# Substitutions in an antibody Fv against a DUF2969 family protein

An arginine, following two lysines along a strand, was the most distinctive residue of this site on a DUF2969 family protein. Beside that basic strand lay a helix bearing alanines and a leucine.

Target sequence: MSKKNKAVEVDIIETDRHKGDQVDLEVKVKKKTIGQIQKKPGQNQVSALMSSGKKRQVKSVDEAIQAIIAEYNLHDL

Starting Fv: VH: QVQLVQSGAEVKKPGASVKVSCKASGYTFLNYAINWVRQAPGQGLEWMGEIIMKADLTYYDEKFQGRVTMTRDTSISTAYMELSRLRSDDTAVYYCARNNYDEGGSFAYWGQGTTVTVSS VL: DIQMTQSPSFLSASVGDRVTITCRASQSVNDMLAWYQQKPEKAPKRLIYKASNLDSGVPSRFSGSGSGTEFTLTISSLQPEDFATYYCQQLYITPSTFGQGTKLEIK

Computed backbone of the complex, before any changes:
Amino acid sequence: MSKKNKAVEVDIIETDRHKGDQVDLEVKVKKKTIGQIQKKPGQNQVSALMSSGKKRQVKSVDEAIQAIIAEYNLHDL
Amino acid sequence: QVQLVQSGAEVKKPGASVKVSCKASGYTFLNYAINWVRQAPGQGLEWMGEIIMKADLTYYDEKFQGRVTMTRDTSISTAYMELSRLRSDDTAVYYCARNNYDEGGSFAYWGQGTTVTVSS
Amino acid sequence: DIQMTQSPSFLSASVGDRVTITCRASQSVNDMLAWYQQKPEKAPKRLIYKASNLDSGVPSRFSGSGSGTEFTLTISSLQPEDFATYYCQQLYITPSTFGQGTKLEIK
Repeated sequence: MSKKNKAVEVDIIETDRHKGDQVDLEVKVKKKTIGQIQKKPGQNQVSALMSSGKKRQVKSVDEAIQAIIAEYNLHDL
Repeated sequence: QVQLVQSGAEVKKPGASVKVSCKASGYTFLNYAINWVRQAPGQGLEWMGEIIMKADLTYYDEKFQGRVTMTRDTSISTAYMELSRLRSDDTAVYYCARNNYDEGGSFAYWGQGTTVTVSS
Repeated sequence: DIQMTQSPSFLSASVGDRVTITCRASQSVNDMLAWYQQKPEKAPKRLIYKASNLDSGVPSRFSGSGSGTEFTLTISSLQPEDFATYYCQQLYITPSTFGQGTKLEIK
């Protein structure tokens, strides 16, 4: 898997809804969910749900991970 | 005392580019995103895009995609917005604003605005 | 994109009046809505964040309510300094769109 974030503290977890062409992932730090990533079958855009509750439409799962981590660092600090 | 101080007014011809600066102080620059919003004379506020400083990641409204570039120079705590291929309907006041994530991402702090006039 | 429609676009009122401005979203934005006041040739000033939270230093005559698709800004007793243009903004999904504005004028 070609993830951009390989930090030891970040886990990417597939949910039960992650099947076939449907992407549904949780982003966790120290077992705390800090965001979600969803892509419906047949769609080009990826939905990133930030820890603030804000959604961003991005072009890839890697970009979604980057956005979620960036916002988490702002919140936790 | 969070403060955003923008560069001065600009007069441009159609087809040119403009680069507006926004110098931030009173907070840790990398920890917040900067948004750019414009307002044409007598018109409402129009969100243009944002830059997430820590990730150097940008998001633009589709109407500006391909003409706008948002950047930052972290060594001087300054964000930039560059708009190319200017048209007369790009005449506006351009604002930078810092979002506050713990307050729904809303804009507590605004720059003073930079007037850009595009005329032949 | 989420469209934000303010009502009314123009409002004429007297000092002391109670005024209400509404903001409707084309789809739910949960509580991720802010209200701003803008006076001529000035940057906008945030009044309300997350639909109902009053910003520090904003007079208590201002209040916000609503969630989902319908939101209101209320000024309980209009003061001379309240004549301005008011904007709502959704922060739920990018692009973070504004309403078209409500200009509040003195009667």

All structures and outcomes here were predicted computationally, and none was checked by experiment. The prefixes H: and L: mark the binder's heavy and light chains, each numbered sequentially; unprefixed residues belong to the target.

In the starting design, the first lead, H:Glu50 formed salt bridges with Lys54 and Arg56. Light-chain loops lay along the strand, while H:Asn31, H:Leu57 and H:Tyr101 met the helix.

## Design 1: L:methionine 32 to glutamine

L:Met32, in CDR-L1, rested against Gly53 and Lys54. The glutamine variant was predicted to engage the target less strongly than the current lead did. It could not be placed reliably; a polar amide probably suited this spot less than a hydrophobic side chain.

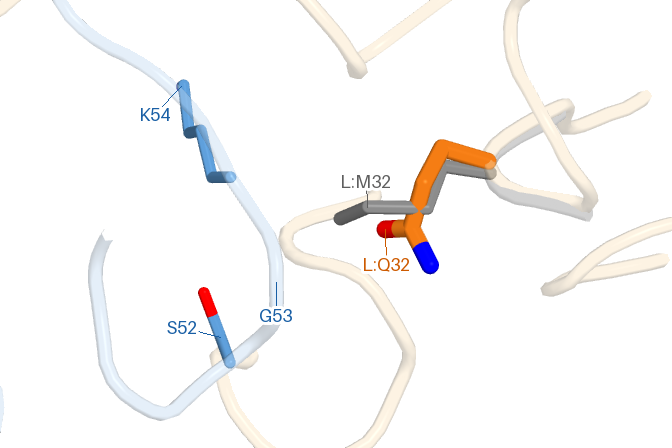
L:methionine 32 (gray) to glutamine (orange), overlaid on the earlier pose, with target Ser52, Gly53 and Lys54 in blue. Each close-up shows one of several predicted models, with close polar atoms joined by dashes; a bond that most other predictions lack is treated as absent in the text.

## Design 2: H:aspartate 102 to threonine

H:Asp102, in CDR-H3, only grazed His75. Engineered into the current lead, threonine loosened predicted binding. No dependable pose emerged, and so marginal an original contact did not explain the loss.

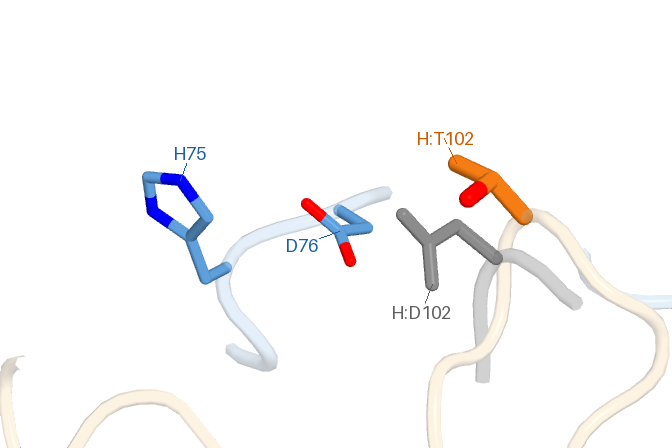
H:aspartate 102 to threonine, with target His75 and Asp76.

## Design 3: H:asparagine 31 to leucine

H:Asn31, in CDR-H1, lay against Leu74. Leucine made for an essentially unchanged binder in the prediction and was not kept. It touched the same residue, so extra hydrophobicity apparently added little here.

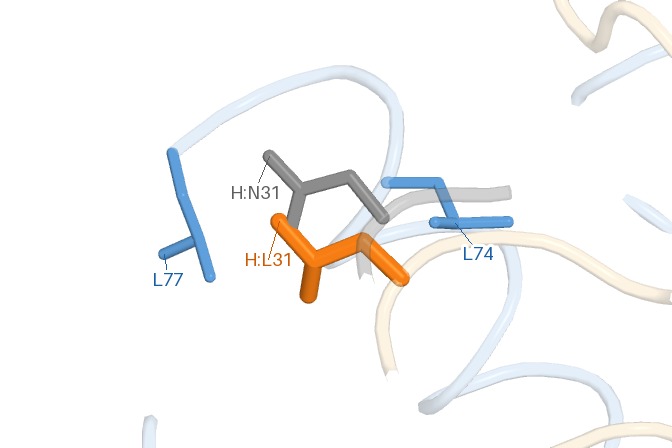
H:asparagine 31 to leucine, with target Leu74 and Leu77.

## Design 4: L:leucine 91 to arginine

L:Leu91 made glancing contact with Lys54. This CDR-L3 substitution weakened predicted binding. The pose was uncertain, but a positive charge beside the target's lysine may have been repelled.

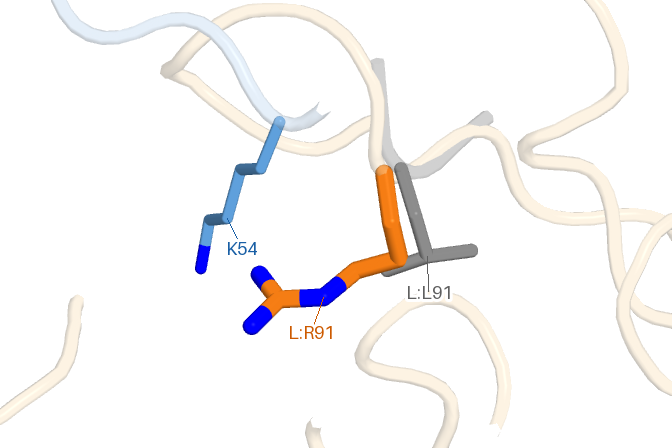
L:leucine 91 to arginine, with target Lys54.

## Design 5: H:asparagine 31 to valine, H:leucine 57 to valine, H:tyrosine 59 to histidine, L:threonine 94 to tyrosine

H:Asn31 touched Leu74, H:Leu57 met Glu63 and Ala67, and H:Tyr59 covered Arg56 and Val58. L:Thr94 shared a backbone hydrogen bond with Lys55. As modelled, the variant engaged the target less strongly than the current lead did. It had no reliable pose, and no single substitution could be blamed.

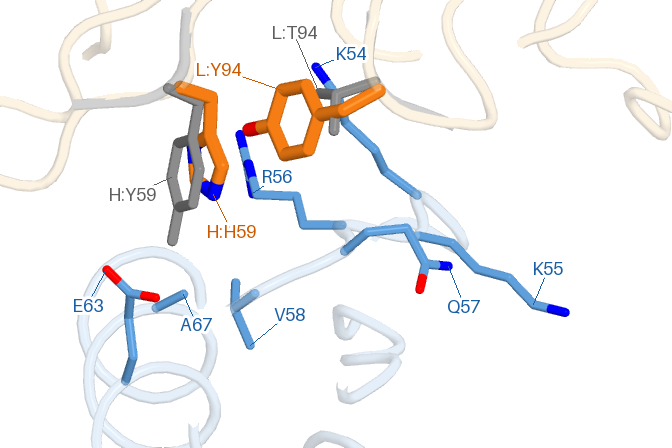
L:threonine 94 to tyrosine and H:tyrosine 59 to histidine, overlaid on the earlier pose, with target Lys55, Arg56 and Val58.

## Design 6: H:aspartate 102 to lysine

H:Asp102 sat at the fringe of the interface, brushing His75. Introducing lysine tightened predicted binding, and this design became the current lead.

H:Lys102 leaned on Leu77, and H:Tyr101 gained a hydrogen bond to Arg56. H:Leu57 moved from Glu63 and Ala67 to Gln66, while H:Tyr59 lost Val58. Since threonine had also removed the negative charge yet fared worse, the benefit probably came from lysine's long reach or its positive charge.

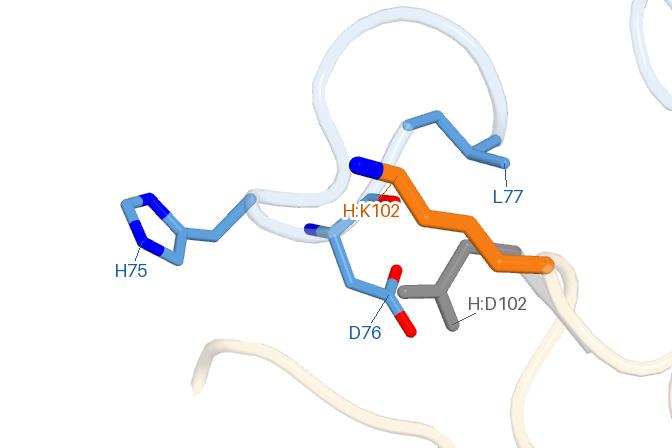
H:aspartate 102 to lysine, with target His75, Asp76 and Leu77.

## Design 7: H:leucine 57 to phenylalanine

H:Leu57, in CDR-H2, now rested on Gln66. Phenylalanine made for a worse predicted binder. Its placement was unresolved; a rigid ring may have fitted poorly against the helix.

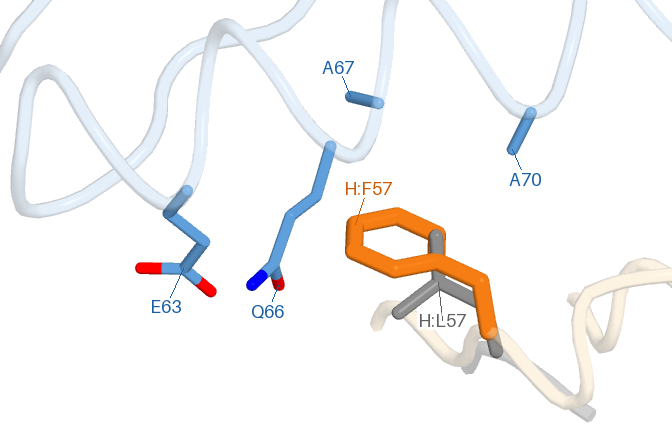
H:leucine 57 to phenylalanine, with target Glu63, Gln66, Ala67 and Ala70.

## Design 8: H:alanine 55 to glycine

H:Ala55 just reached Ala70. This CDR-H2 substitution weakened computed binding. Glycine held no consistent contact, and Arg56 lost its hydrogen bond with H:Tyr101 while gaining one with L:Thr94. Removing the methyl group may have made the loop more flexible.

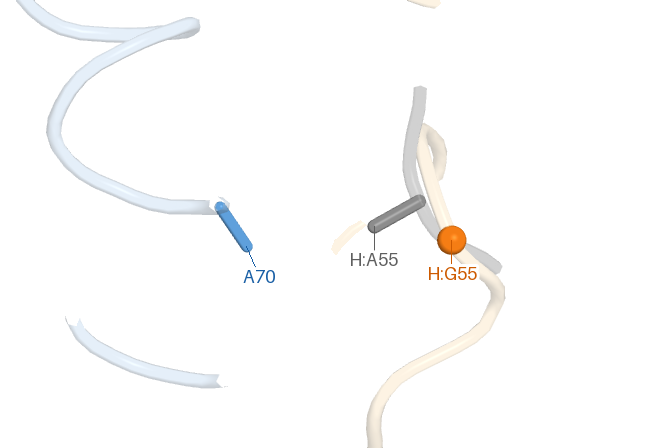
H:alanine 55 to glycine, with target Ala70.

## Design 9: H:tyrosine 32 to phenylalanine

H:Tyr32, in CDR-H1, had no persistent target contact. The variant was predicted to engage the target about as strongly as the current lead did, and was not carried forward. H:Phe32 reached Leu77, but that contact apparently brought little benefit.

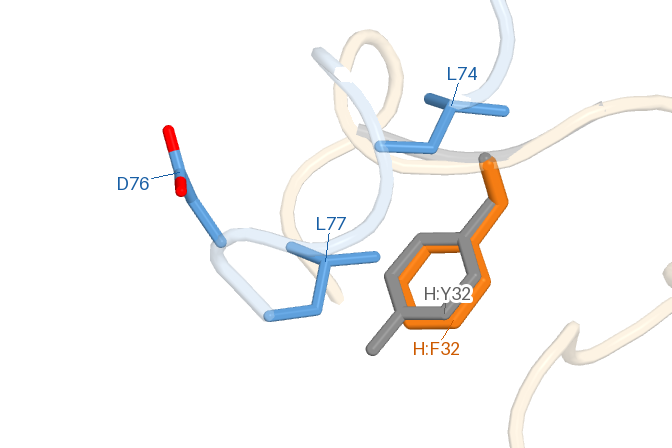
H:tyrosine 32 to phenylalanine, with target Leu74, Asp76 and Leu77.

## Design 10: H:leucine 30 to isoleucine, H:asparagine 31 to phenylalanine, H:isoleucine 52 to glycine, H:tyrosine 101 to asparagine

H:Leu30 had no stable partner, H:Asn31 skimmed Leu74, and H:Ile52 pressed against it. H:Tyr101 touched Glu71 and Leu74 and hydrogen-bonded to Arg56. Built into the current lead, these substitutions loosened predicted binding. No trustworthy pose resulted. Shrinking two side chains around Leu74 was a plausible cause, although neither change was tested alone.

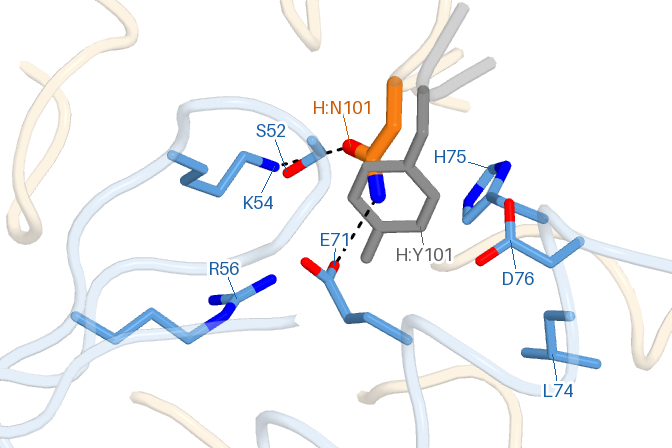
H:tyrosine 101 to asparagine, with target Arg56, Glu71 and Leu74.

## Design 11: H:isoleucine 52 to valine, H:asparagine 100 to glycine, H:lysine 102 to aspartate, L:threonine 94 to isoleucine

H:Ile52 met Leu74, H:Lys102 met Leu77, and H:Asn100 had no lasting contact. L:Thr94 bonded to the Lys55 backbone and lay against Arg56. The combination made for a worse binder in the prediction, with no settled pose. It reversed the favorable lysine substitution, though the other changes could also have contributed.

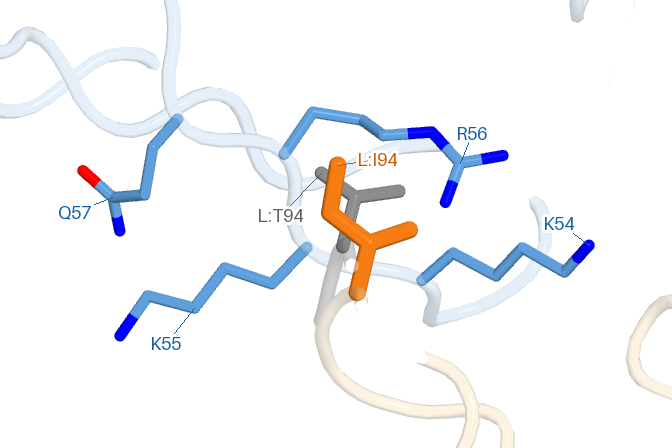
L:threonine 94 to isoleucine, with target Lys54 through Gln57.

## Design 12: H:leucine 57 to tyrosine

H:Leu57 contacted Gln66 on the helix. This aromatic substitution greatly weakened predicted binding. The complex was uncertain, but the result echoed phenylalanine's and suggested that a hydroxyl made the ring still harder to accommodate.

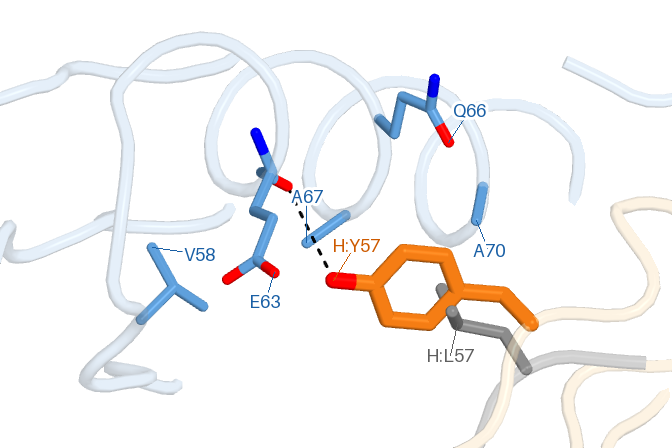
H:leucine 57 to tyrosine, with target Glu63, Gln66 and Ala67.

## Design 13: H:leucine 57 to tryptophan

The largest side chain replaced the same leucine beside Gln66. The variant was expected to engage the target far less strongly than the current lead did. It too lacked a reliable pose. All three aromatic residues had fared poorly, pointing to limited room.

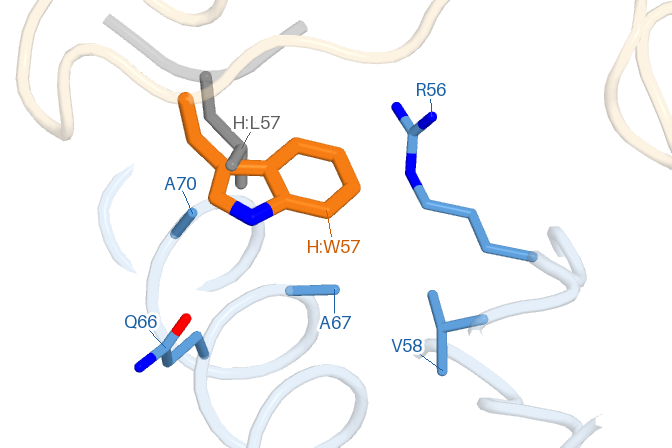
H:leucine 57 to tryptophan, with target Val58, Gln66, Ala67 and Ala70.

## Design 14: H:tyrosine 59 to glutamate

H:Tyr59, in CDR-H2, lay against Arg56. Placed in the current lead, glutamate loosened predicted binding sharply, leaving the pose undetermined. An acid can pair with arginine, but here it probably could not replace the ring's broad packing surface.

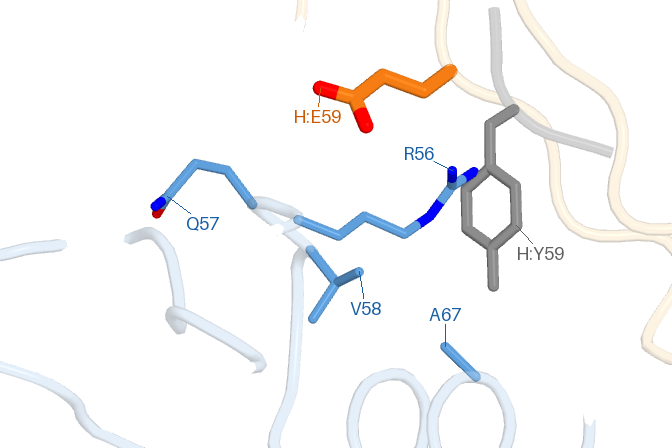
H:tyrosine 59 to glutamate, with target Arg56, Gln57 and Val58.

## Design 15: H:lysine 54 to asparagine, H:asparagine 100 to alanine, L:methionine 32 to leucine, L:isoleucine 93 to leucine

H:Lys54 brushed Asn73, while H:Asn100 had no regular partner. L:Met32 covered the target's Gly53 and Lys54, and L:Ile93 touched Lys55. Together the substitutions made for a better predicted binder, and all four passed into the current lead.

H:Asn54 settled against Leu74, H:Ala100 grazed Asp76, L:Leu32 kept only Gly53, and L:Leu93 retained Lys55. H:Tyr101 gained contact with Lys54, and L:Thr94 a hydrogen bond to Arg56. Shedding a positive charge may have helped against this basic site, but no substitution's contribution was isolated.

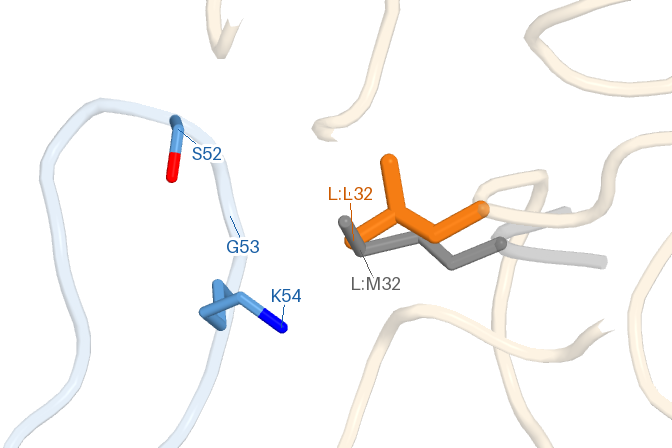
L:methionine 32 to leucine, with target Ser52, Gly53 and Lys54.

## Design 16: L:tyrosine 92 to glutamate

L:Tyr92 lay along Lys55 and shared a backbone hydrogen bond with it. This CDR-L3 substitution greatly weakened modelled binding.

Glutamate kept that bond and added a salt bridge to Lys55. H:Glu50 gained a bridge to Lys54, and L:Thr94 a hydrogen bond to the Lys55 backbone. However, Lys54 lost its packing with H:Tyr101 and its hydrogen bond to the L:Leu91 backbone. The new polar contacts apparently could not repay these losses and the missing ring.

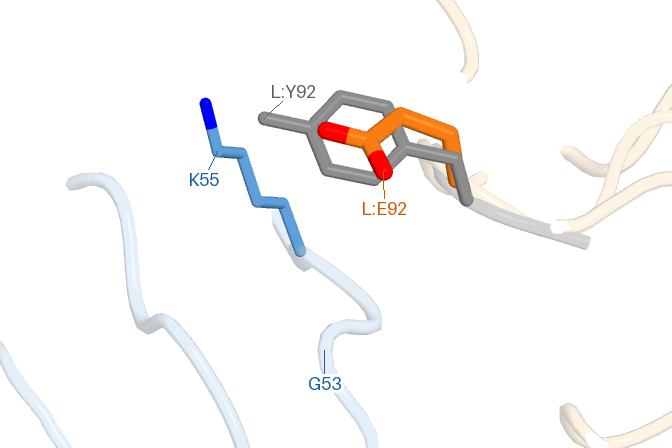
L:tyrosine 92 to glutamate, with target Gly53 and Lys55.

## Design 17: H:tyrosine 59 to lysine

H:Tyr59 still rested on Arg56. The lysine variant was predicted to engage the target far less strongly than the current lead did, and could not be positioned with confidence. Repulsion was possible, but since glutamate had also fared badly, loss of the ring was the simpler explanation.

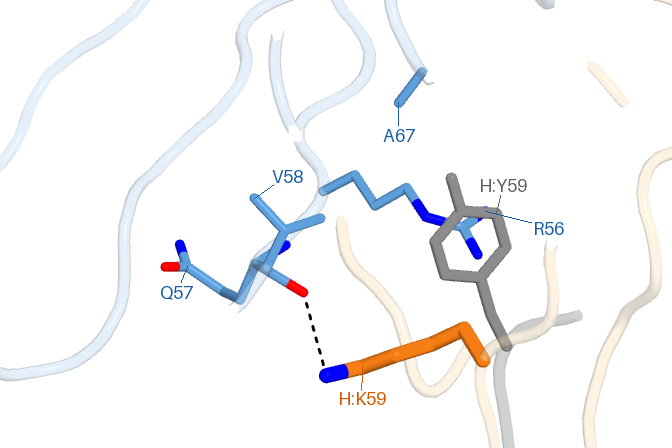
H:tyrosine 59 to lysine, with target Arg56, Gln57 and Val58.

## Design 18: L:threonine 94 to aspartate

L:Thr94, in CDR-L3, shared a backbone hydrogen bond with Lys55, and both touched and hydrogen-bonded to Arg56. Engineered into the current lead, aspartate tightened predicted binding greatly and was kept.

L:Asp94 exchanged those contacts for salt bridges with both Lys54 and Arg56. L:Leu32 gained contact with Lys54, while H:Tyr101 left Ser52 and Lys54, and the L:Leu91 backbone lost its bond to Lys54. Alternate side chains on a strand point the same way, which probably let one carboxylate serve both charges. Design 16 had lost the same Lys54 contacts, so its decline more likely reflected the missing tyrosine.

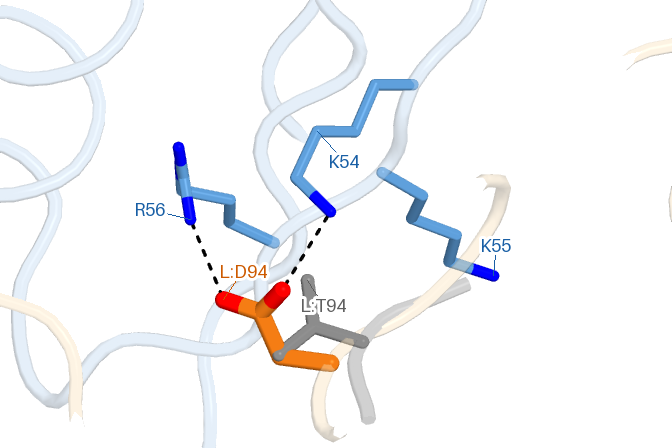
L:threonine 94 to aspartate, with target Lys54, Lys55 and Arg56.

## The best design and what the target favored

Design 18 was the best overall, with a confidently modelled interface and predicted binding far stronger than the start's. It carried H:Asn54, H:Ala100, H:Lys102, L:Leu32, L:Leu93 and L:Asp94.

Its sequence: VH: QVQLVQSGAEVKKPGASVKVSCKASGYTFLNYAINWVRQAPGQGLEWMGEIIMNADLTYYDEKFQGRVTMTRDTSISTAYMELSRLRSDDTAVYYCARNAYKEGGSFAYWGQGTTVTVSS VL: DIQMTQSPSFLSASVGDRVTITCRASQSVNDLLAWYQQKPEKAPKRLIYKASNLDSGVPSRFSGSGSGTEFTLTISSLQPEDFATYYCQQLYLDPSTFGQGTKLEIK

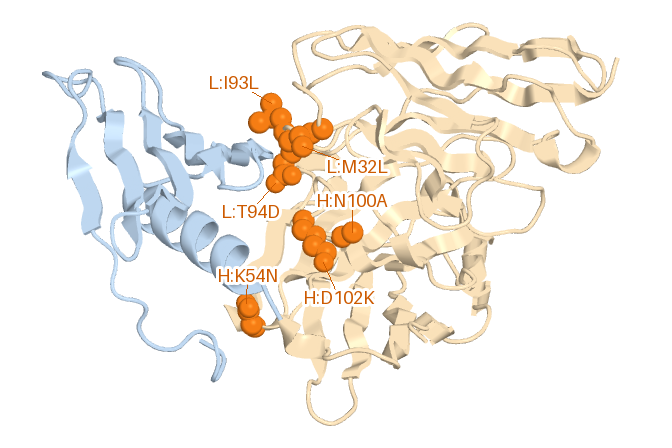
The whole final complex, with the target pale blue, the binder pale orange and side chains differing from the start as orange spheres.

Along the basic strand, the predictions favored precisely placed acids flanked by aromatic rings. L:Asp94 bridged Lys54 and Arg56, H:Glu50 also paired with Arg56, and H:Tyr59 and L:Tyr92 lay against Arg56 and Lys55 respectively. Hydrophobic side chains at L:32 and L:93 completed this surface.

Along the helix, they favored a moderately sized aliphatic residue at H:57, with H:Ile52 and H:Tyr101 around Leu74. Lysine was the best residue tried at H:102, near the target's terminal loop.

They disfavored aromatic bulk at H:57, glycine at H:55, glutamine at L:32 and arginine at L:91. They also weighed heavily against trading H:Tyr59 or L:Tyr92 for a charged residue, even an acid that seemed to complement the target.